# Reading an antibody interface with the copper chaperone CopZ

The starting design is an antibody Fv, made of a VH and a VL chain, set against the copper chaperone CopZ from Maribacter. All structures here are predictions, and every verdict on binding is calculated from them rather than measured.

Target sequence, possibly a single domain of CopZ: MKIKALTLLLFIAFISCNSSKKSISSSDKTIVATTNNTAIILIEGMACQEGCANKIQTNLLQIDGIEEATISYEKAKGEVVFNPNKVSSETILKTITNTKVKDYVYTIKNVEIKK

Starting design: VH: QVQLQQSGAELVKPGASVKLSCKASGYTFTNYFMYWVKQRPGQGLEWIGEIYVRLDETNFNEKFKSKATLTVDKSSSTAYMQLSSLTSEDSAVYYCTRGFGSQYWGQGTLVTVSA VL: DIQMTQSPASLSVSVGETVTITCRASENIQLQVAWYQQKQGKSPQLLVYAASNLVDGVPSRFSGSGSGTQYSLKINSLQSEDFGSYYCQHHVKTPYTFGGGTKLEIK

Predicted structure:
Amino acid sequence: MKIKALTLLLFIAFISCNSSKKSISSSDKTIVATTNNTAIILIEGMACQEGCANKIQTNLLQIDGIEEATISYEKAKGEVVFNPNKVSSETILKTITNTKVKDYVYTIKNVEIKK
Amino acid sequence: QVQLQQSGAELVKPGASVKLSCKASGYTFTNYFMYWVKQRPGQGLEWIGEIYVRLDETNFNEKFKSKATLTVDKSSSTAYMQLSSLTSEDSAVYYCTRGFGSQYWGQGTLVTVSA
Amino acid sequence: DIQMTQSPASLSVSVGETVTITCRASENIQLQVAWYQQKQGKSPQLLVYAASNLVDGVPSRFSGSGSGTQYSLKINSLQSEDFGSYYCQHHVKTPYTFGGGTKLEIK
Repeated sequence: MKIKALTLLLFIAFISCNSSKKSISSSDKTIVATTNNTAIILIEGMACQEGCANKIQTNLLQIDGIEEATISYEKAKGEVVFNPNKVSSETILKTITNTKVKDYVYTIKNVEIKK
Repeated sequence: QVQLQQSGAELVKPGASVKLSCKASGYTFTNYFMYWVKQRPGQGLEWIGEIYVRLDETNFNEKFKSKATLTVDKSSSTAYMQLSSLTSEDSAVYYCTRGFGSQYWGQGTLVTVSA
Repeated sequence: DIQMTQSPASLSVSVGETVTITCRASENIQLQVAWYQQKQGKSPQLLVYAASNLVDGVPSRFSGSGSGTQYSLKINSLQSEDFGSYYCQHHVKTPYTFGGGTKLEIK
């Protein structure tokens, strides 16, 4: 017997991508600039991508003001995009060194801040 | 426990080359940079350069860029520094040390350049 | 290159005194400084990294502080085993220069 089950309603559920109003940039003299900085950080002591580097990355991404965080075990390197009005570079570095995975010790080799 | 064991003292003639070794144990050799540091008798410390063991990538103090060559043997966990075209100015103790802010230093190798 | 100006060059003090050694960097080094102790005939030993982090096993009478271009190592209640030379080193960009050193002598 046929399954008229196909009469699956197509209607409304599919149109849920209607975005309403698009904000229009007025000629407002007040320019709101996004001023994110990028921290390029060399990190020693990571033992693998999955356990060490990814844990550091997860901890950083939980901080308000961190927009992006990518931590590479192979290159001993982190790249963190952040809003300097919400989070300081010092907080970023402490989060890295305070991350707990077994007895590993993470050391900041250096940091370059790019604006 | 981390140890950096350096090769023994060298007495060499001007114009010769010498290759110093630094054998690492007690940690994962590829997870860290290795630095080399020069100290002339009664003088301060000079940073020569570094090698990132995992990728064989080097950075040098420009003063030493044509003087020193840094290499590693990952299978024996040994770092090497070759000093070329030796002069009396190269007579010094040379240290290896693991990365920035390292608590682990080799015991030093005395190089004496004498006619 | 970043220059590290360390002072004093030498200091003669008695056991039990408090000493402060300073390093001034030629540009902002953002806490990226380490302090080392070197006893006569021995390798340097790390005391403090990242301006204020005391290495495990270093006595708590040692402390580091500072920001920007000005950094200090303080030794409270000096002990006889603390004599030797002390060096700062920045780690901002290559070359990672050392300060000129401070020779600490026991009076």

Numbering runs sequentially along each chain, not by an antibody scheme. Binder residues carry VH or VL, and all others belong to CopZ.

At the start, VH CDR-H1 lies along Glu44, Gly45 and Met46, while CDR-H2 covers the Tyr73–Lys75 loop and Ala76. Lys109 sits between the chains, forming a salt bridge with VH Glu50 and meeting VH Phe33, VH Tyr35, VH Phe100, VL His91 and VL Tyr96. VL also reaches Asn110 and Val111. Each variant makes one swap in the current lead, the best design so far, and is compared with it.

1. What does VL V92H do in CDR-L3? The swap is predicted to be tolerated, with no real change. The valine only grazes Asn110, and the histidine brushes Asn110 and Val111. Such faint contact probably contributes little either way, and the starting design remains the current lead.

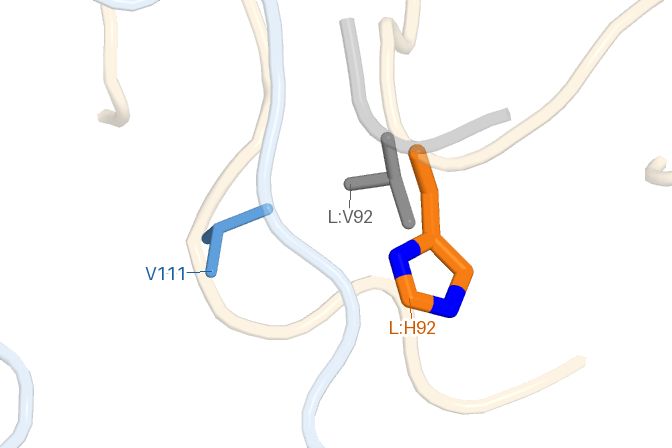
VL V92H beside CopZ Val111, with the old side chain gray, the new one orange and target residues blue. Dashes in these pictures mark polar contacts in a single prediction; the text goes by what most predictions agree on, which may be fewer bonds.

2. How does VH N31T fare in CDR-H1? It is predicted to be severely damaging. VH Asn31 hydrogen-bonds to the backbone of Met46, whereas the threonine variant cannot be placed reliably on the target. Threonine is polar too, but it is shorter and branches near the backbone, so it may lack the amide's reach. The asparagine stays.

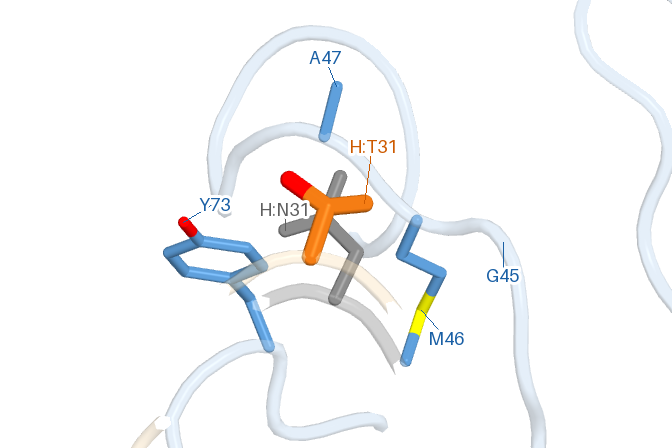
VH N31T with CopZ Gly45, Met46, Ala47 and Tyr73.

3. What follows from VH Y32R, also in CDR-H1? This variant is a much poorer predicted binder and is dropped. VH Tyr32 rests against Glu44 and Gly45, but with arginine the binding arrangement becomes uncertain. Although a positive charge could in principle pair with Glu44, a flat ring seems to suit this surface better.

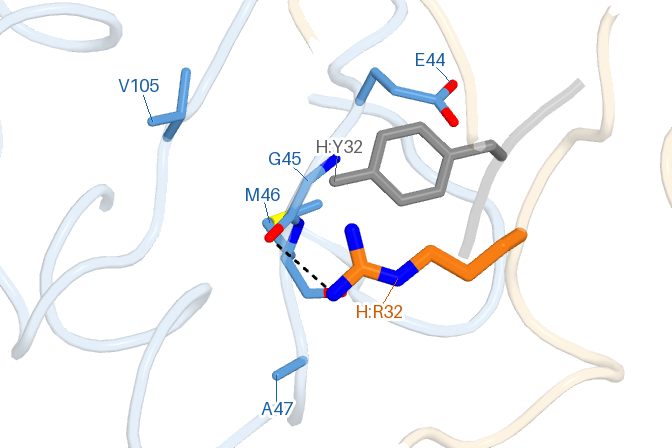
VH Y32R with CopZ Glu44, Gly45, Met46, Ala47 and Val105.

4. What is the effect of VH R54H in CDR-H2? The prediction is one of heavy damage. VH Arg54 lies against Tyr73 and Glu74, hydrogen-bonding to both the backbone and side chain of Tyr73. Histidine yields no dependable model of the complex. Being shorter and mostly uncharged, it may serve this acidic loop poorly, so the arginine is retained.

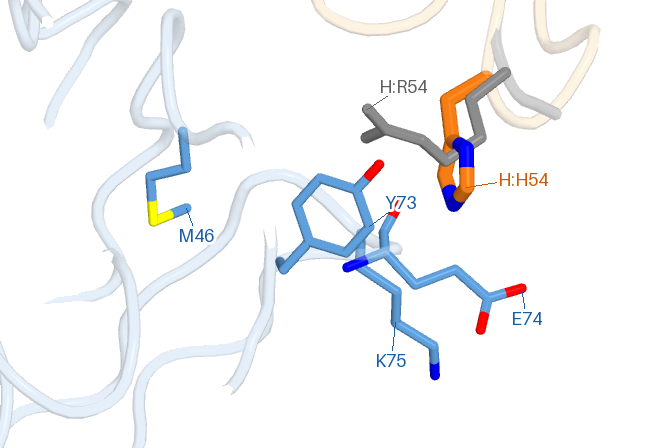
VH R54H, overlaid on the earlier design's pose, with CopZ Met46, Tyr73, Glu74 and Lys75.

5. How does VH Y32I compare with the current lead? It is a far poorer predicted binder. The tyrosine's fit against Glu44 and Gly45 gives way to an unresolved placement. Isoleucine is hydrophobic but has no flat face, which suggests that shape matters here. It is not kept.

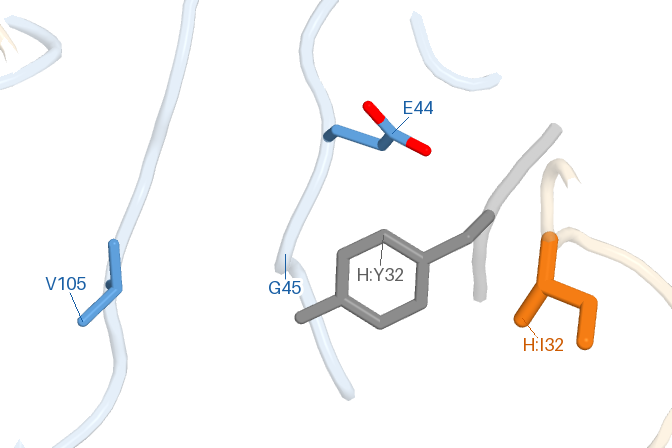
VH Y32I with CopZ Glu44, Gly45 and Val105.

6. What happens with VL Q32L in CDR-L1? The swap is predicted to be highly damaging and is discarded. VL Gln32 leans on Val111 and hydrogen-bonds to its backbone, while the leucine variant finds no convincing position. Leucine is similar in size but branched and nonpolar, so either shape or polarity could be responsible.

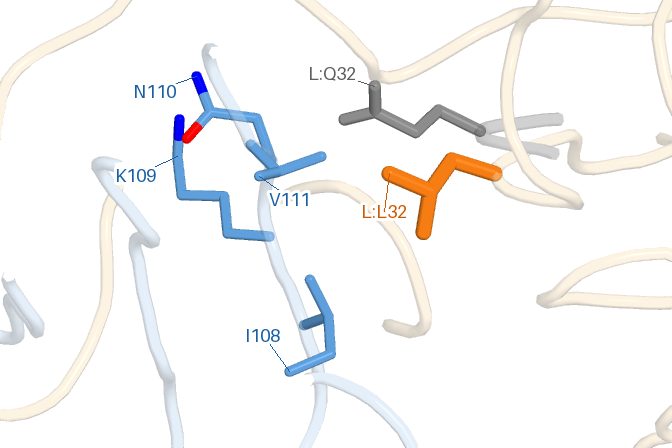
VL Q32L with CopZ Ile108, Lys109, Asn110 and Val111.

7. And VH Y32K? Lysine is predicted to be very damaging. Once the ring against Glu44 and Gly45 is gone, the complex again cannot be modelled with confidence. Arginine, isoleucine and lysine all lack an aromatic face, a plausible common cause. VH Tyr32 remains.

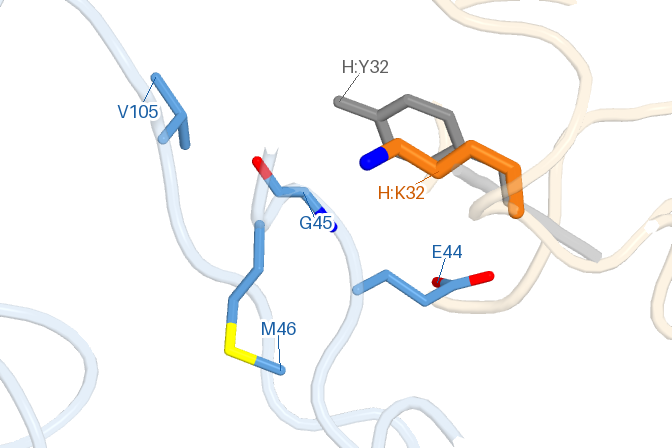
VH Y32K, overlaid on the earlier design's pose, with CopZ Glu44, Gly45, Met46 and Val105.

8. Where does VH L55E, in CDR-H2, leave the design? It becomes a much poorer predicted binder. VH Leu55 sits against Glu74 and Lys75, and glutamate leaves the docking in doubt. Repulsion from Glu74 and the loss of nonpolar contact may outweigh any attraction to Lys75. The current lead is unchanged.

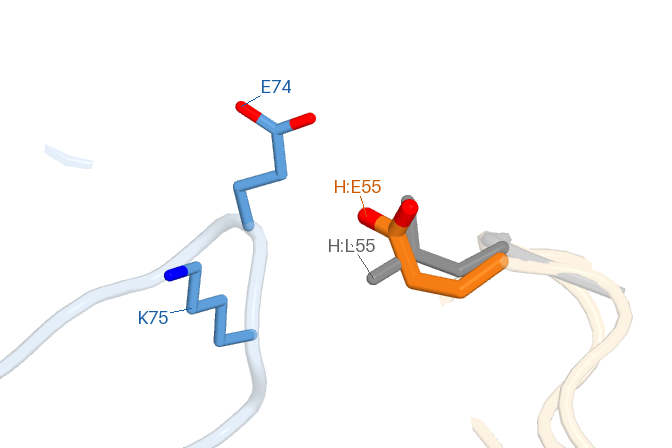
VH L55E, overlaid on the earlier design's pose, with CopZ Glu74 and Lys75.

9. What comes of VL Q30L in CDR-L1? It is predicted to be advantageous and becomes the current lead. The glutamine scarcely reaches Ile113, but leucine settles against Val111 and the helix residues Ser89, Glu90 and Leu93. Covering the nonpolar Leu93 and Val111 probably helps.

The wider interface shifts too. VL Leu31 meets Glu90, the VH Phe100 backbone hydrogen-bonds to Thr107, and VH Asn31 switches its hydrogen bond from Met46 to Tyr73. VL Gln32 lets go of Val111, so its original hydrogen bond is evidently dispensable in this arrangement.

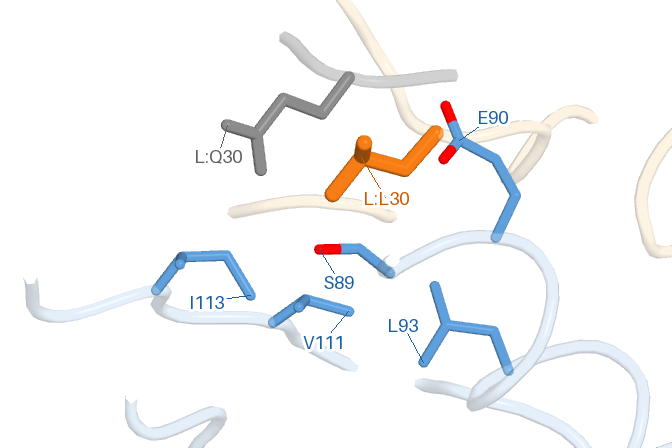
VL Q30L with CopZ Ser89, Glu90, Leu93, Val111 and Ile113.

10. What does VL V92Y do in CDR-L3? It gives a better predicted binder and is carried forward. In the current lead, VL Val92 now touches Val111 and shares a backbone-to-backbone hydrogen bond with it. Tyrosine preserves both interactions, while VL Leu30 loses Ser89 and VL His91 no longer nestles against Ile108. These contacts do not explain the gain. Histidine was tested before the interface shifted, so the two rings cannot be compared directly.

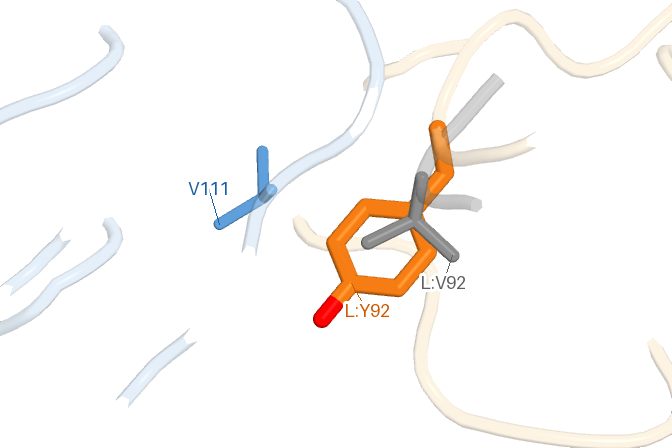
VL V92Y with CopZ Val111.

11. How does VH F100Y fare in CDR-H3? The swap is predicted to be damaging, so phenylalanine stays. Both rings contact Thr107, but the tyrosine variant loses the backbone hydrogen bond to it. VL His91 also trades its bond to the Ile108 backbone for one to the Asn110 backbone. The added hydroxyl may nudge the loop out of register with this strand.

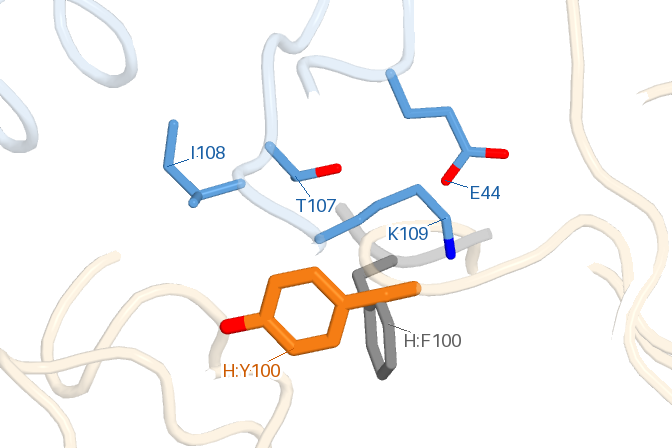
VH F100Y with CopZ Glu44, Thr107, Ile108 and Lys109.

12. What is the result of VL S52D in CDR-L2? It is predicted to be tolerated, leaving the design about level. The serine has no consistent partner, whereas aspartate forms a salt bridge with Lys94. A charge pair at the edge of an interface may barely repay the cost of shedding water. The swap is not adopted.

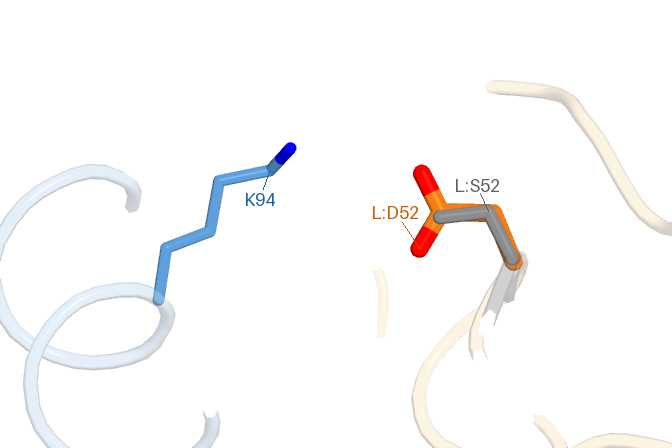
VL S52D with CopZ Lys94.

13. What about VH F33Y in CDR-H1? This is a far poorer predicted binder and is set aside. VH Phe33 fits against Glu44, Ala76 and Lys109. Tyrosine retains the backbone hydrogen bond to Glu44, but its ring keeps only Lys109, and VH Asn31 no longer rests on Tyr73. VL Leu30 regains Ser89 and the VL Lys93 backbone bonds to Asn110, without making up the loss. The site may be too snug for a hydroxyl.

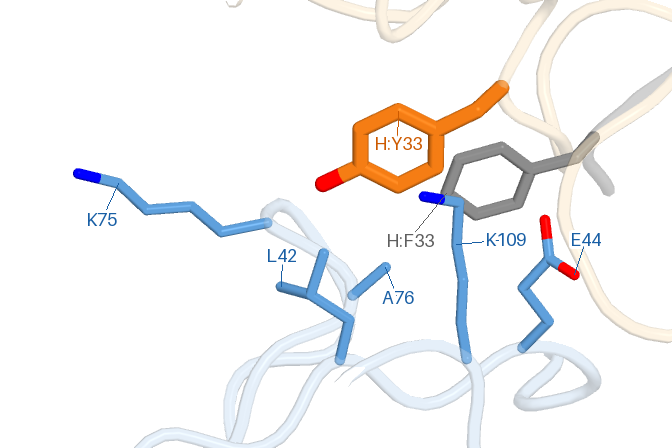
VH F33Y with CopZ Leu42, Glu44, Lys75, Ala76 and Lys109.

14. What does VH R54K do in CDR-H2? Lysine is predicted to be tolerated, with little difference. It loses arginine's bond to the Tyr73 backbone but still hydrogen-bonds to that side chain and lies along Tyr73 and Glu74. Together with the histidine result, this suggests that length and positive charge matter most. The current lead keeps arginine.

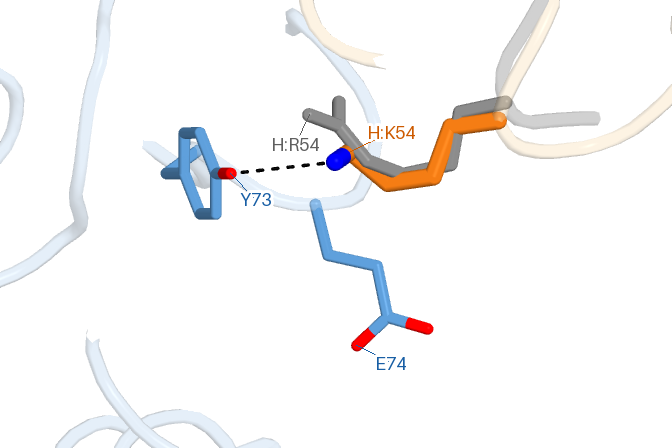
VH R54K with CopZ Tyr73 and Glu74.

15. What follows from VL H91S in CDR-L3? It is predicted to be advantageous and becomes the current lead. Serine keeps the histidine's hydrogen bond to the Ile108 backbone, adds contact with Lys109 and pairs backbone to backbone with Asn110. The smaller side chain may let the loop approach more closely. This apparently outweighs losses at Glu44, which gives up its contact with VH Tyr32 and its hydrogen bond to the VH Phe33 backbone.

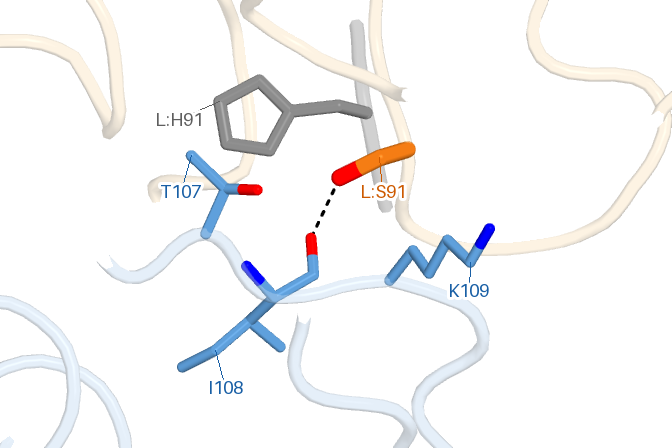
VL H91S with CopZ Thr107, Ile108 and Lys109.

The best design overall combines VL Q30L, V92Y and H91S, with VH unchanged. It is a far better predicted binder than the start, and its interface is modelled with confidence.

Final design: VH: QVQLQQSGAELVKPGASVKLSCKASGYTFTNYFMYWVKQRPGQGLEWIGEIYVRLDETNFNEKFKSKATLTVDKSSSTAYMQLSSLTSEDSAVYYCTRGFGSQYWGQGTLVTVSA VL: DIQMTQSPASLSVSVGETVTITCRASENILLQVAWYQQKQGKSPQLLVYAASNLVDGVPSRFSGSGSGTQYSLKINSLQSEDFGSYYCQHSYKTPYTFGGGTKLEIK

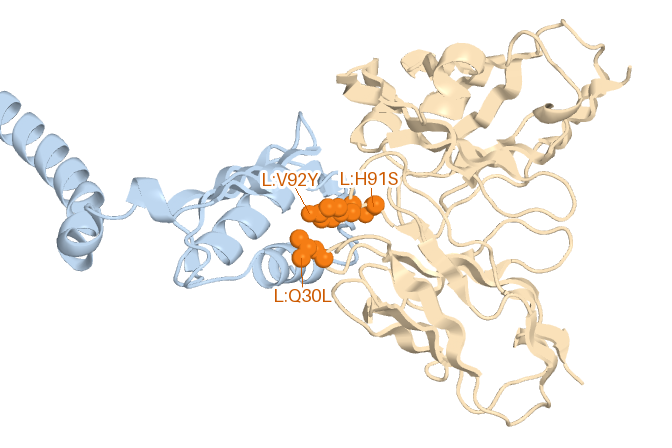
The whole final complex, with CopZ pale blue, the binder pale orange and the side chains that differ from the start as orange spheres.

## What CopZ wants from a binder

Along Thr107–Val111, the predictions favor close backbone pairing, with a small polar serine at VL 91, tyrosine at VL 92 and phenylalanine at VH 100. Lys109 stays held by VH Glu50 and surrounding aromatic residues, including VH Tyr35 and VL Tyr96, though these three positions are untested.

Near Glu44 and Gly45, the predictions favor asparagine at VH 31, which ends up on Tyr73, tyrosine at VH 32 and phenylalanine at VH 33. The Tyr73–Lys75 loop suits a long, positive side chain at VH 54 and leucine over glutamate at VH 55. The helix around Leu93 suits a nonpolar leucine at VL 30, with glutamine retained at VL 32.

The predictions argue against adding a hydroxyl at VH 33 or 100, removing the ring at VH 32, shortening VH 31 or 54, placing an acid at VH 55, or putting leucine at VL 32. A salt bridge to Lys94 brings no clear predicted gain.